# Design review: a three-helix minibinder against the flagellar protein FliT

The target is FliT, a flagellar biosynthesis protein from Oxalobacteraceae, and the chain used here may be only one domain of it. FliT proteins are known as chaperones that assist flagellar assembly. The binder is an 83-residue minibinder of three helices. Everything said here about structure and binding is computed; nothing has been measured.

Target sequence: MTPQLELMECYEQIAPLTGRMLERARAGDWDALVILGQQFRSFVERLKGIELPAPLEPSQLMRKHNLLSRILADDAEIRDIVAPELAQLSSLLGNMHRQQHLNHAYGQ

Starting binder sequence: DDDDDEDDDDDELEERIERRLEAIKRFLGSDFAKAMKEFLAIIIRREEDEEHHHHHHDHHDYYRRLIRLLVEAIKEIIEFLDQ

Predicted structure:
Amino acid sequence: MTPQLELMECYEQIAPLTGRMLERARAGDWDALVILGQQFRSFVERLKGIELPAPLEPSQLMRKHNLLSRILADDAEIRDIVAPELAQLSSLLGNMHRQQHLNHAYGQ
Amino acid sequence: DDDDDEDDDDDELEERIERRLEAIKRFLGSDFAKAMKEFLAIIIRREEDEEHHHHHHDHHDYYRRLIRLLVEAIKEIIEFLDQ
Repeated sequence: MTPQLELMECYEQIAPLTGRMLERARAGDWDALVILGQQFRSFVERLKGIELPAPLEPSQLMRKHNLLSRILADDAEIRDIVAPELAQLSSLLGNMHRQQHLNHAYGQ
Repeated sequence: DDDDDEDDDDDELEERIERRLEAIKRFLGSDFAKAMKEFLAIIIRREEDEEHHHHHHDHHDYYRRLIRLLVEAIKEIIEFLDQ
């Protein structure tokens, strides 16, 4: 397989992977997200090791940009879901600790 | 008269919340956010190489700016997780 085809294979695999990540983030399936994140890391490591001896063909370049647009959009939506969830869970946990203190004072 | 059963239910809920928070932190900190940052850095460098024969980047500044904003957001998340 040529380096150009290997590179395109990585993008072709990453794009649906970020789509699955978005679906799992919307479903709140954090354990699945951890697994998918590890798969994403593996593709990025493959991508780092690919060196092109010549530029991509124009049709490959167009396809790459389409796939990148999907990947970047998915990343933005995933982050928009995950960061607020992190903040909400941290706040909820803090509230539960305060309520435990109130429960100790509550034994009237 | 205090309700230890009520406290046990809250403890179980708290443990479920903590496990979920830990999974989110693992996803954001060690696996996805760092890999995405590396991915975006690769994309930016390869886009620069592909444009090399003209010296100029034209009207794709919006696309590059979007990528840079995503990289900065990921850096902030990683820094938050590392303290």

The site on the target is built almost entirely from helices. Its middle is greasy, with Y11, I14, F40, V44, L47, L68 and I71 close together. A second nonpolar stretch runs through L86, L89, L92, L93 and M96, and W30 and V34 lie near V82 and I78. Charged residues border these patches: R41, K48 and K64 are basic, while D75 and E85 are acidic.

In the starting model, binder helix 1 lies along the L86 to M96 stretch, and helix 2 places F39 in the greasy middle. Helix 3 makes fewer contacts. Each step below changes the best design so far, called the template.

## The acidic tail and the lower half of helix 2

The first step makes two substitutions in the acidic start of helix 1: D to Q at position 2 and D to Y at position 11. This binder is predicted to bind the target about as well as the template, which stays as it is. Binder D2 has no steady contact with the target, and neither does Q2. D11 only grazes the target's Q100, and Y11 loses even that. With so little contact at either position, a small effect is unsurprising.

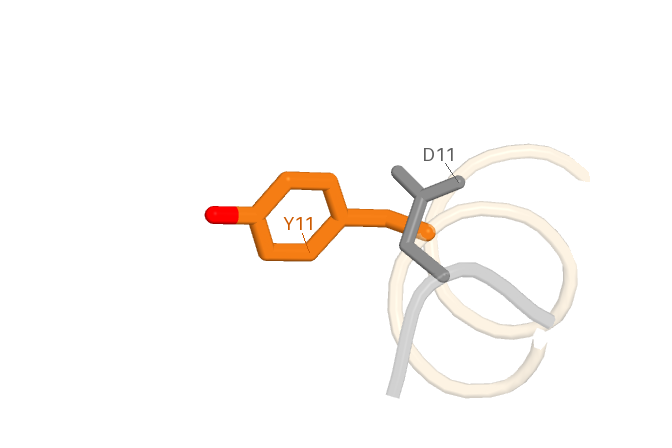
D11Y on the binder, with the old side chain in gray and the new one in orange; no target residue is close enough to be drawn. Each close-up shows one of several predicted models, with close polar atoms joined by dashes; only those that persist from model to model count as bonds in the text.

The next step pairs D to E at position 4, in the same tail, with E to L at position 47, on helix 2. The predicted verdict is strongly stabilizing for binding, and both substitutions enter the template. Position 4 touches nothing before or after. E47 forms a salt bridge with the target's K64 and a hydrogen bond to H65, whereas L47 only brushes H65. On contacts alone this looks like a loss. One possible inference is that E47 is dispensable because binder E50 also pairs with K64, but that does not explain so large a gain.

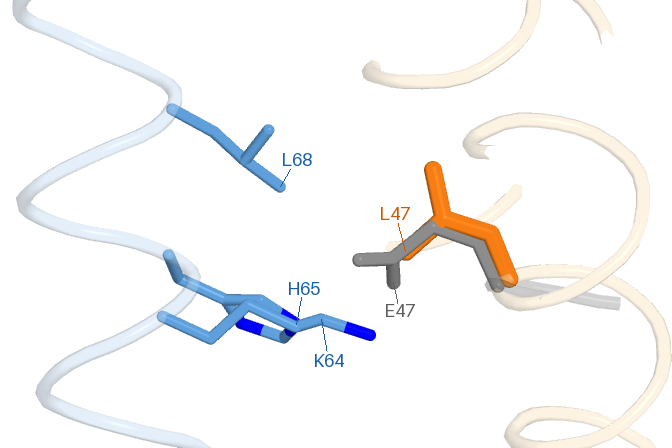
E47L on the binder, near target residues K64, H65 and L68.

## The helix 1 face and the phenylalanines of helix 2

Three substitutions come together here: I to Y at position 17 on helix 1, and F to L at position 32 and E to Q at position 38 on helix 2. In this model they appear to leave the binder worse at binding the target, so the template is kept. Y17 reaches more of the target than I17 did, adding L89 and L93 to L92 and M96. L32 touches the same M21, G37 and F40 as F32. The clearest loss is at position 38, where E38 has a salt bridge with the target's K48 and the uncharged Q38 has only weak contacts. That may contribute, though the three changes cannot be separated.

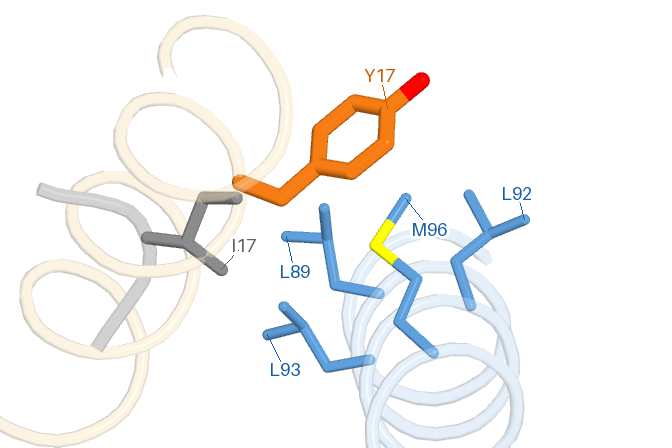
I17Y on the binder, near target residues L89, L92, L93 and M96.

Position 32 changes again, F to W, alongside E to Q at position 50, further along helix 2. The double variant is predicted to be a worse binder than the template, which does not change. W32 contacts the same target residues as F32: M21, G37 and F40. E50 packs on the target's L61, forms a salt bridge with K64 and hydrogen-bonds to H65; Q50 keeps only the hydrogen bond. A neutral amide cannot form a salt bridge with a lysine, which is a plausible part of the cost.

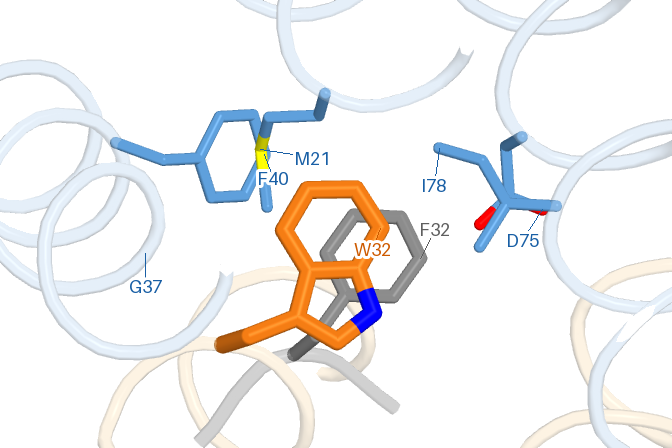
F32W on the binder, near target residues M21, G37, F40, D75 and I78.

The next pair is L to V at position 13, near the start of helix 1, and F to Q at position 39, in the middle of helix 2. With both in place, the binder is predicted to underperform the template by a wide margin, and neither is kept. F39 is the most buried-looking contact in the design, touching the target's Y11, I14, F40, V44, L47, L68 and I71. The variant's modelled placement is too uncertain for its new contacts to be read. A polar amide is a poor match for that nonpolar group, which is the likelier source of trouble, although L13, which packs on M96, changes too.

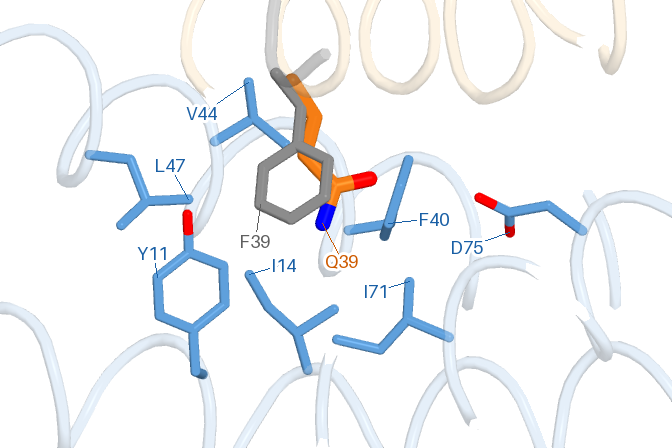
F39Q on the binder, near target residues Y11, I14, F40, V44, L47, I71 and D75.

## Position 13, the end of helix 3 and the center of the site

This step combines L to I at position 13 with F to A at position 80, near the end of helix 3. If it goes ahead, the template is expected to be matched as a binder of the target, not surpassed, so it stays in place. I13 packs on the target's M96 just as L13 does. F80 makes only marginal contact with V82 and A83, and A80 makes no steady contact. Little is lost at either position, in keeping with the result.

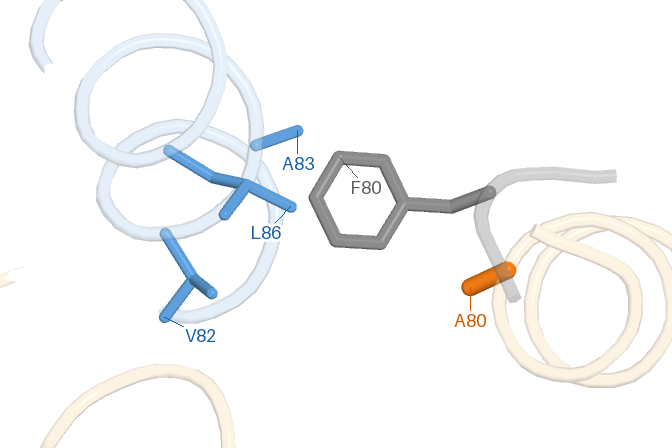
F80A on the binder, near target residues V82, A83 and L86.

Position 39 is tested again, F to I, together with L to G at position 21 on helix 1. This version is predicted to bind the target far more loosely, and the template is retained. Again the modelled placement is not reliable enough to read the new contacts. Isoleucine is still greasy but lacks the aromatic ring that F39 sets among the target's nonpolar residues. Glycine removes the side chain that packs on L89 and also tends to loosen a helix. Either change could be responsible.

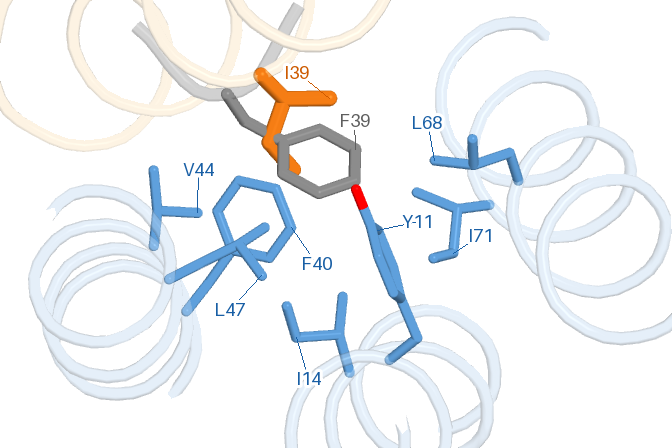
F39I on the binder, near target residues Y11, I14, F40, V44, L47, L68 and I71.

Next come K to W at position 34 on helix 2, and A to W at position 73 and F to I at position 80 on helix 3. The predicted verdict is destabilizing for binding, and the template is unchanged. W34, like K34, finds no steady partner. W73 packs on the target's I78 and R79, where A73 only grazed R79, and I80 newly packs on L86. The modelled contacts increase while predicted binding falls, and nothing in them explains why.

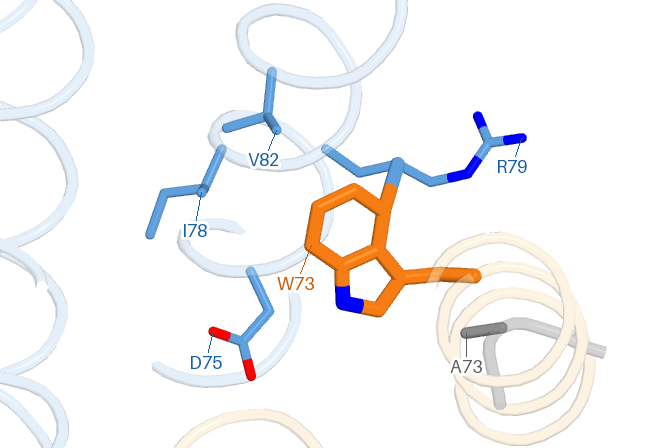
A73W on the binder, near target residues D75, I78, R79 and V82.

## The loop, position 36 and the middle of helix 1

Here D becomes E at position 31, in the loop between helices 1 and 2, while on helix 2 M becomes D at position 36 and I becomes L at position 42. In this model the changes appear to leave the binder no better or worse at binding the target, and they are not carried forward. E31 packs on the target's R41, which D31 barely reached. M36 packs on F40 and D75; D36 gives that up for a salt bridge with R79, but sits near the like-charged D75. L42 keeps K48 and adds L47. These gains and losses may roughly cancel.

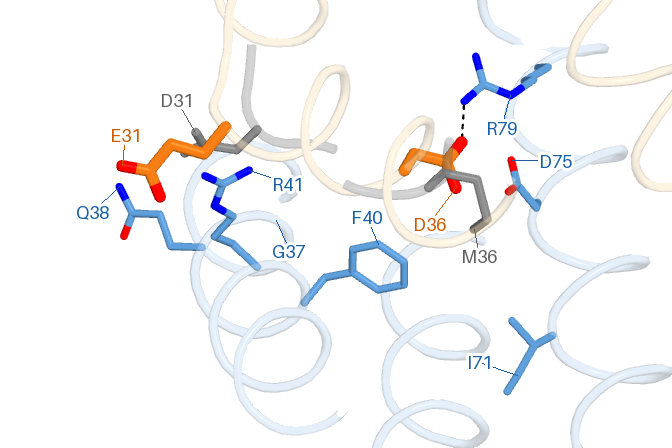
M36D and D31E on the binder, near target residues G37, Q38, F40, R41, I71, D75 and R79.

Two helix 1 positions change next: I to Y at position 17 and I to N at position 24. The pair is predicted to be a far worse binder than the template, which remains. Y17 again gains target contacts, with L89 and L93. I24 packs on the target's W30, E85 and L86; N24 keeps W30 and L86 and hydrogen-bonds to the backbone of V82. Putting a polar amide against largely nonpolar neighbors may cost more than that bond returns, but Y17 could share the blame.

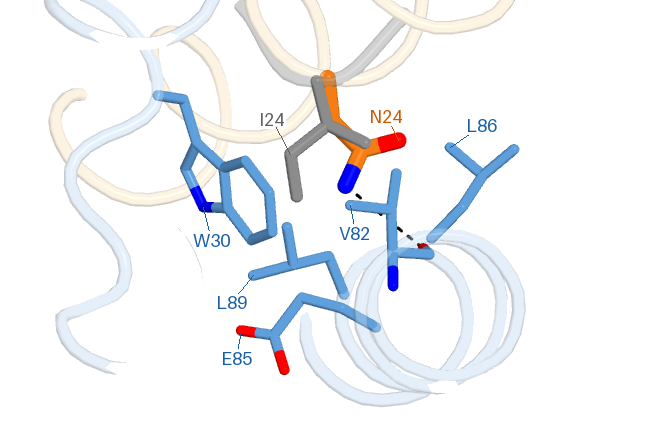
I24N on the binder, near target residues W30, V82, E85, L86 and L89.

The loop and its neighbor change together: D to E at position 31 and F to Y at position 32. With these in place, the binder is predicted to match the template, and neither is adopted. E31 forms a salt bridge with the target's R41 and packs on G37 and Q38. Y32 keeps M21 and F40, loses G37, and gains I78 and a hydrogen bond to D75. Tyrosine keeps an aromatic ring and adds a hydroxyl group, which suits a site with an acidic residue beside nonpolar ones. Even so, no net gain is predicted.

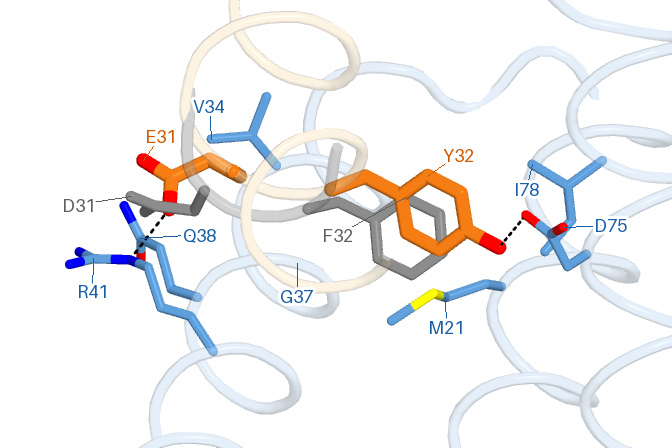
F32Y and D31E on the binder, near target residues M21, V34, G37, Q38, R41, D75 and I78.

## The start of helix 1 and the charged positions

This step places L to E at position 13 alongside H to N at position 59, on helix 3. If it goes ahead, the template is expected to be outperformed as a binder of the target, so both substitutions are kept. E13 still packs on the target's M96, as L13 did, and position 59 touches nothing in either form. The contacts do not reveal the source of the gain, nor which substitution supplies it.

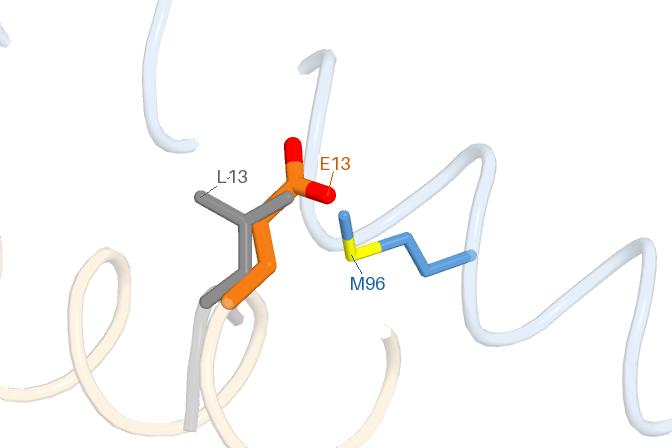
L13E on the binder, near target residue M96.

Two charged residues are replaced next: R to M at position 26 on helix 1 and E to K at position 50 on helix 2. The result is predicted to bind the target much more loosely, and the template holds. R26 gives up a salt bridge with the target's D31, while M26 packs on V34. E50 gives up its salt bridge with K64, and K50 barely reaches L61. Placing a lysine near the target's own lysine swaps attraction for repulsion, a likely contributor.

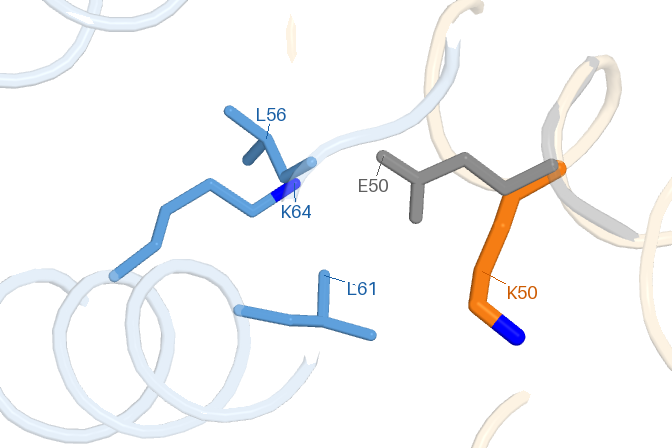
E50K on the binder, near target residues L56, L61 and K64.

A to L at position 23, on helix 1, joins D to Q at position 31 in the loop. The predicted verdict is destabilizing for binding, and the template stands. L23 packs on the target's W30, as A23 did. Q31 loses the salt bridge D31 makes with R41, but packs on G37 and Q38 and hydrogen-bonds to the backbone of Q38. Binder R26 also loses its salt bridge with the target's D31. Less charge pairing is one possible reason for the drop.

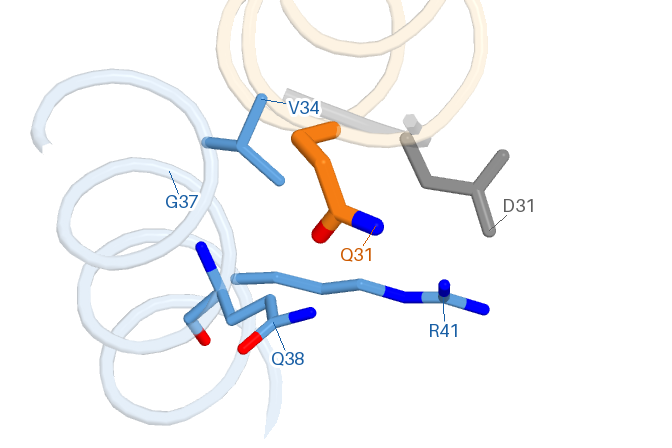
D31Q on the binder, near target residues V34, G37, Q38 and R41.

## Around D75 and R79

The substitutions here are M to A at position 36 on helix 2 and E to L at position 76 on helix 3. In this model they appear to leave the binder far worse at binding the target, and the template is not altered. M36 packs on the target's F40, I71 and D75, whereas A36 barely touches F40. E76 has a salt bridge with R79, which L76 replaces with packing alone. The loss of side-chain bulk at 36 and of charge at 76 both fit the result, and the step cannot rank them.

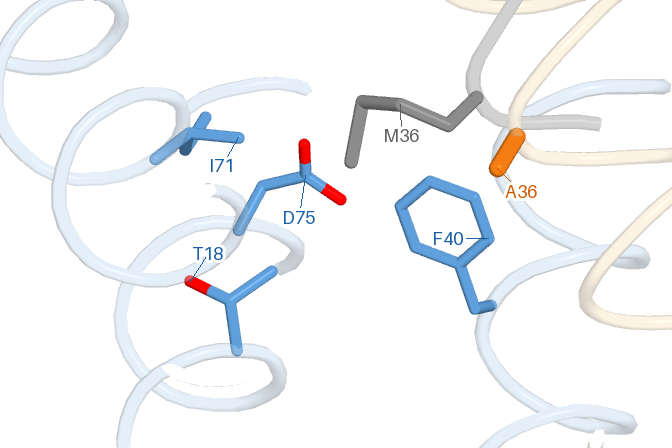
M36A on the binder, near target residues T18, F40, I71 and D75.

F to Y at position 32 returns, this time with Y to A at position 63 on helix 3. This variant is predicted to be a worse binder than the template, so neither change is kept. Y32 holds on to M21, G37 and F40 and adds a hydrogen bond to the target's D75. Position 63 has no steady contact before or after. The contact from binder F39 to I14 disappears, but that seems thin as a full explanation.

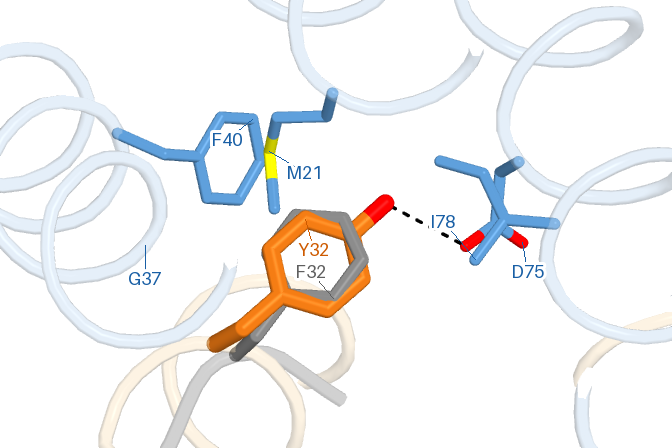
F32Y on the binder, near target residues M21, G37, F40, D75 and I78.

The same F to Y at position 32 now comes with D to S at position 31 and F to L at position 80. With all three in place, the binder is predicted to outperform the template, and all three are carried forward. S31 gives up the salt bridge with the target's R41 and packs on G37 and Q38. Y32 packs on M21 and I78 and hydrogen-bonds to D75, while L80 packs on R79 and A83. The small, polar serine may suit the loop's contact with G37 and Q38, but the gain belongs to the trio.

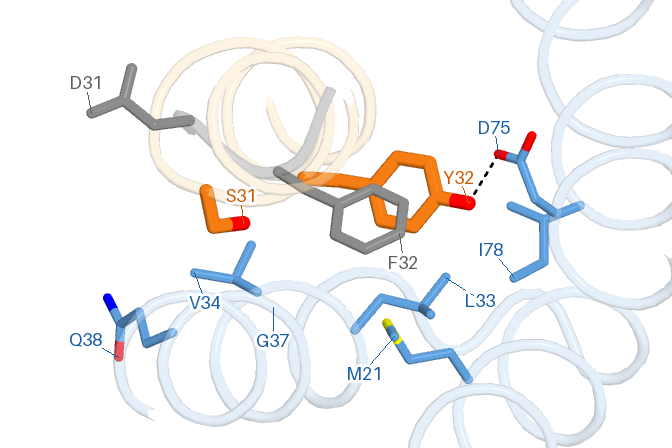
F32Y and D31S on the binder, near target residues M21, L33, V34, G37, Q38, D75 and I78.

## Position 36 again, and the corner at K64

Three positions change together: E to I at position 13, M to N at position 36, and Y to L at position 63. If this goes ahead, the template is expected to remain the better binder of the target by a wide margin, so it is kept. I13 packs on the target's M96, as E13 does. N36 keeps F40 and exchanges packing on D75 for a hydrogen bond to it. L63 barely touches H65, on which Y63 packs. Asparagine offers less nonpolar surface than methionine, which may matter beside F40, but the other two changes leave this open.

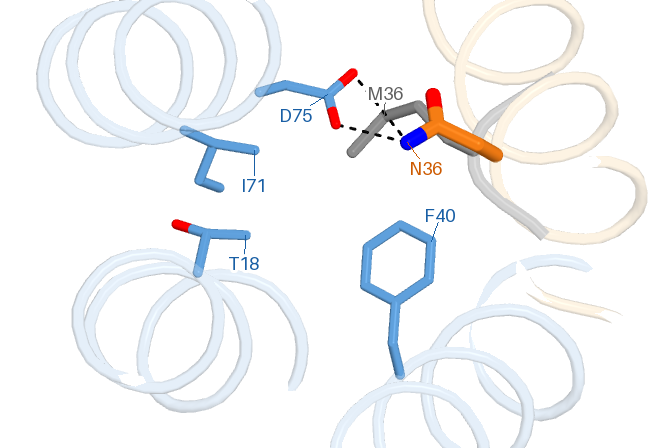
M36N on the binder, near target residues T18, F40, I71 and D75.

The last step makes E to D at position 50 on helix 2 and Y to E at position 62 on helix 3. The new binder is predicted to bind the target far more loosely, and the template survives. D50 keeps the salt bridge with the target's K64 but loses L61 and H65. E62 still hydrogen-bonds to H65 but no longer packs on it. Aspartate is shorter than glutamate, which fits the reduced reach of D50, though Y62 could matter as much.

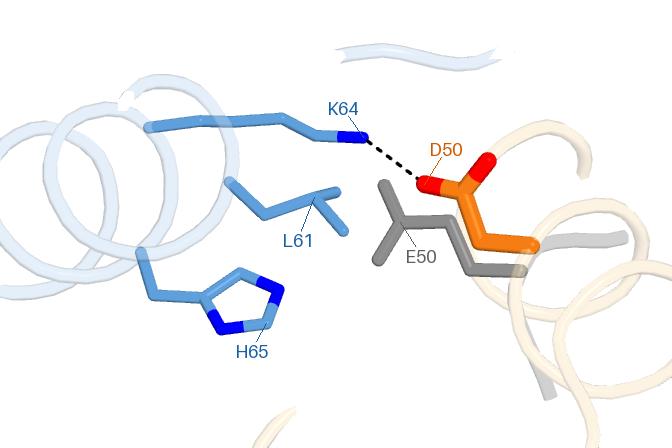
E50D on the binder, near target residues L61, K64 and H65.

## The resulting design

The best design overall is the template left after the final step. It differs from the start by D4E, L13E, D31S, F32Y, E47L, H59N and F80L, and is predicted to bind far better than the start.

Final binder sequence: DDDEDEDDDDDEEEERIERRLEAIKRFLGSSYAKAMKEFLAIIIRRLEDEEHHHHHHDNHDYYRRLIRLLVEAIKEIIELLDQ

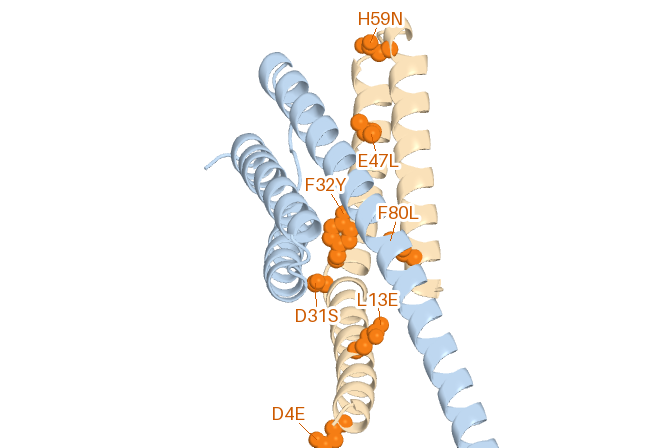
The whole final complex, with the target in pale blue, the binder in pale orange and the side chains that differ from the start as orange spheres.

## What this target wants from a binder

The predictions favor a large aromatic at position 39, set among the target's Y11, I14, F40, V44, L47, L68 and I71. Both replacements, one polar and one greasy but not aromatic, come with large predicted losses, though each had a partner change. Keeping F39 is the safest reading.

Position 50 favors glutamate, which can reach K64, L61 and H65 together. Glutamine, lysine and aspartate all appear in weaker designs, again never alone. Avoid positive charge here above all, since K64 already supplies it.

Position 32 favors an aromatic, with tyrosine able to pack near M21 and bond to D75. Tyrosine is not a guaranteed gain: its three appearances give a match, a loss and an improvement, depending on its partners. The leucine and tryptophan versions both score as losses in combination.

Position 36 favors methionine against F40 and D75. Alanine and asparagine accompany large losses, while aspartate, which can pair with R79, accompanies no clear change. In the loop, position 31 does not seem to need its salt bridge with R41, because serine belongs to an improved design.

Along helix 1, the predictions favor keeping I17, L21 and I24 against the nonpolar stretch from L86 to M96 and the nearby W30. Tyrosine at 17 adds contacts yet appears only in weaker designs. Position 13 tolerates glutamate beside M96, and position 47 does well without its charge, though neither gain is fully explained.

The broader lesson is that contact count is a poor guide here. The predictions favor keeping the greasy center and the glutamate facing K64, then testing uncertain positions one at a time.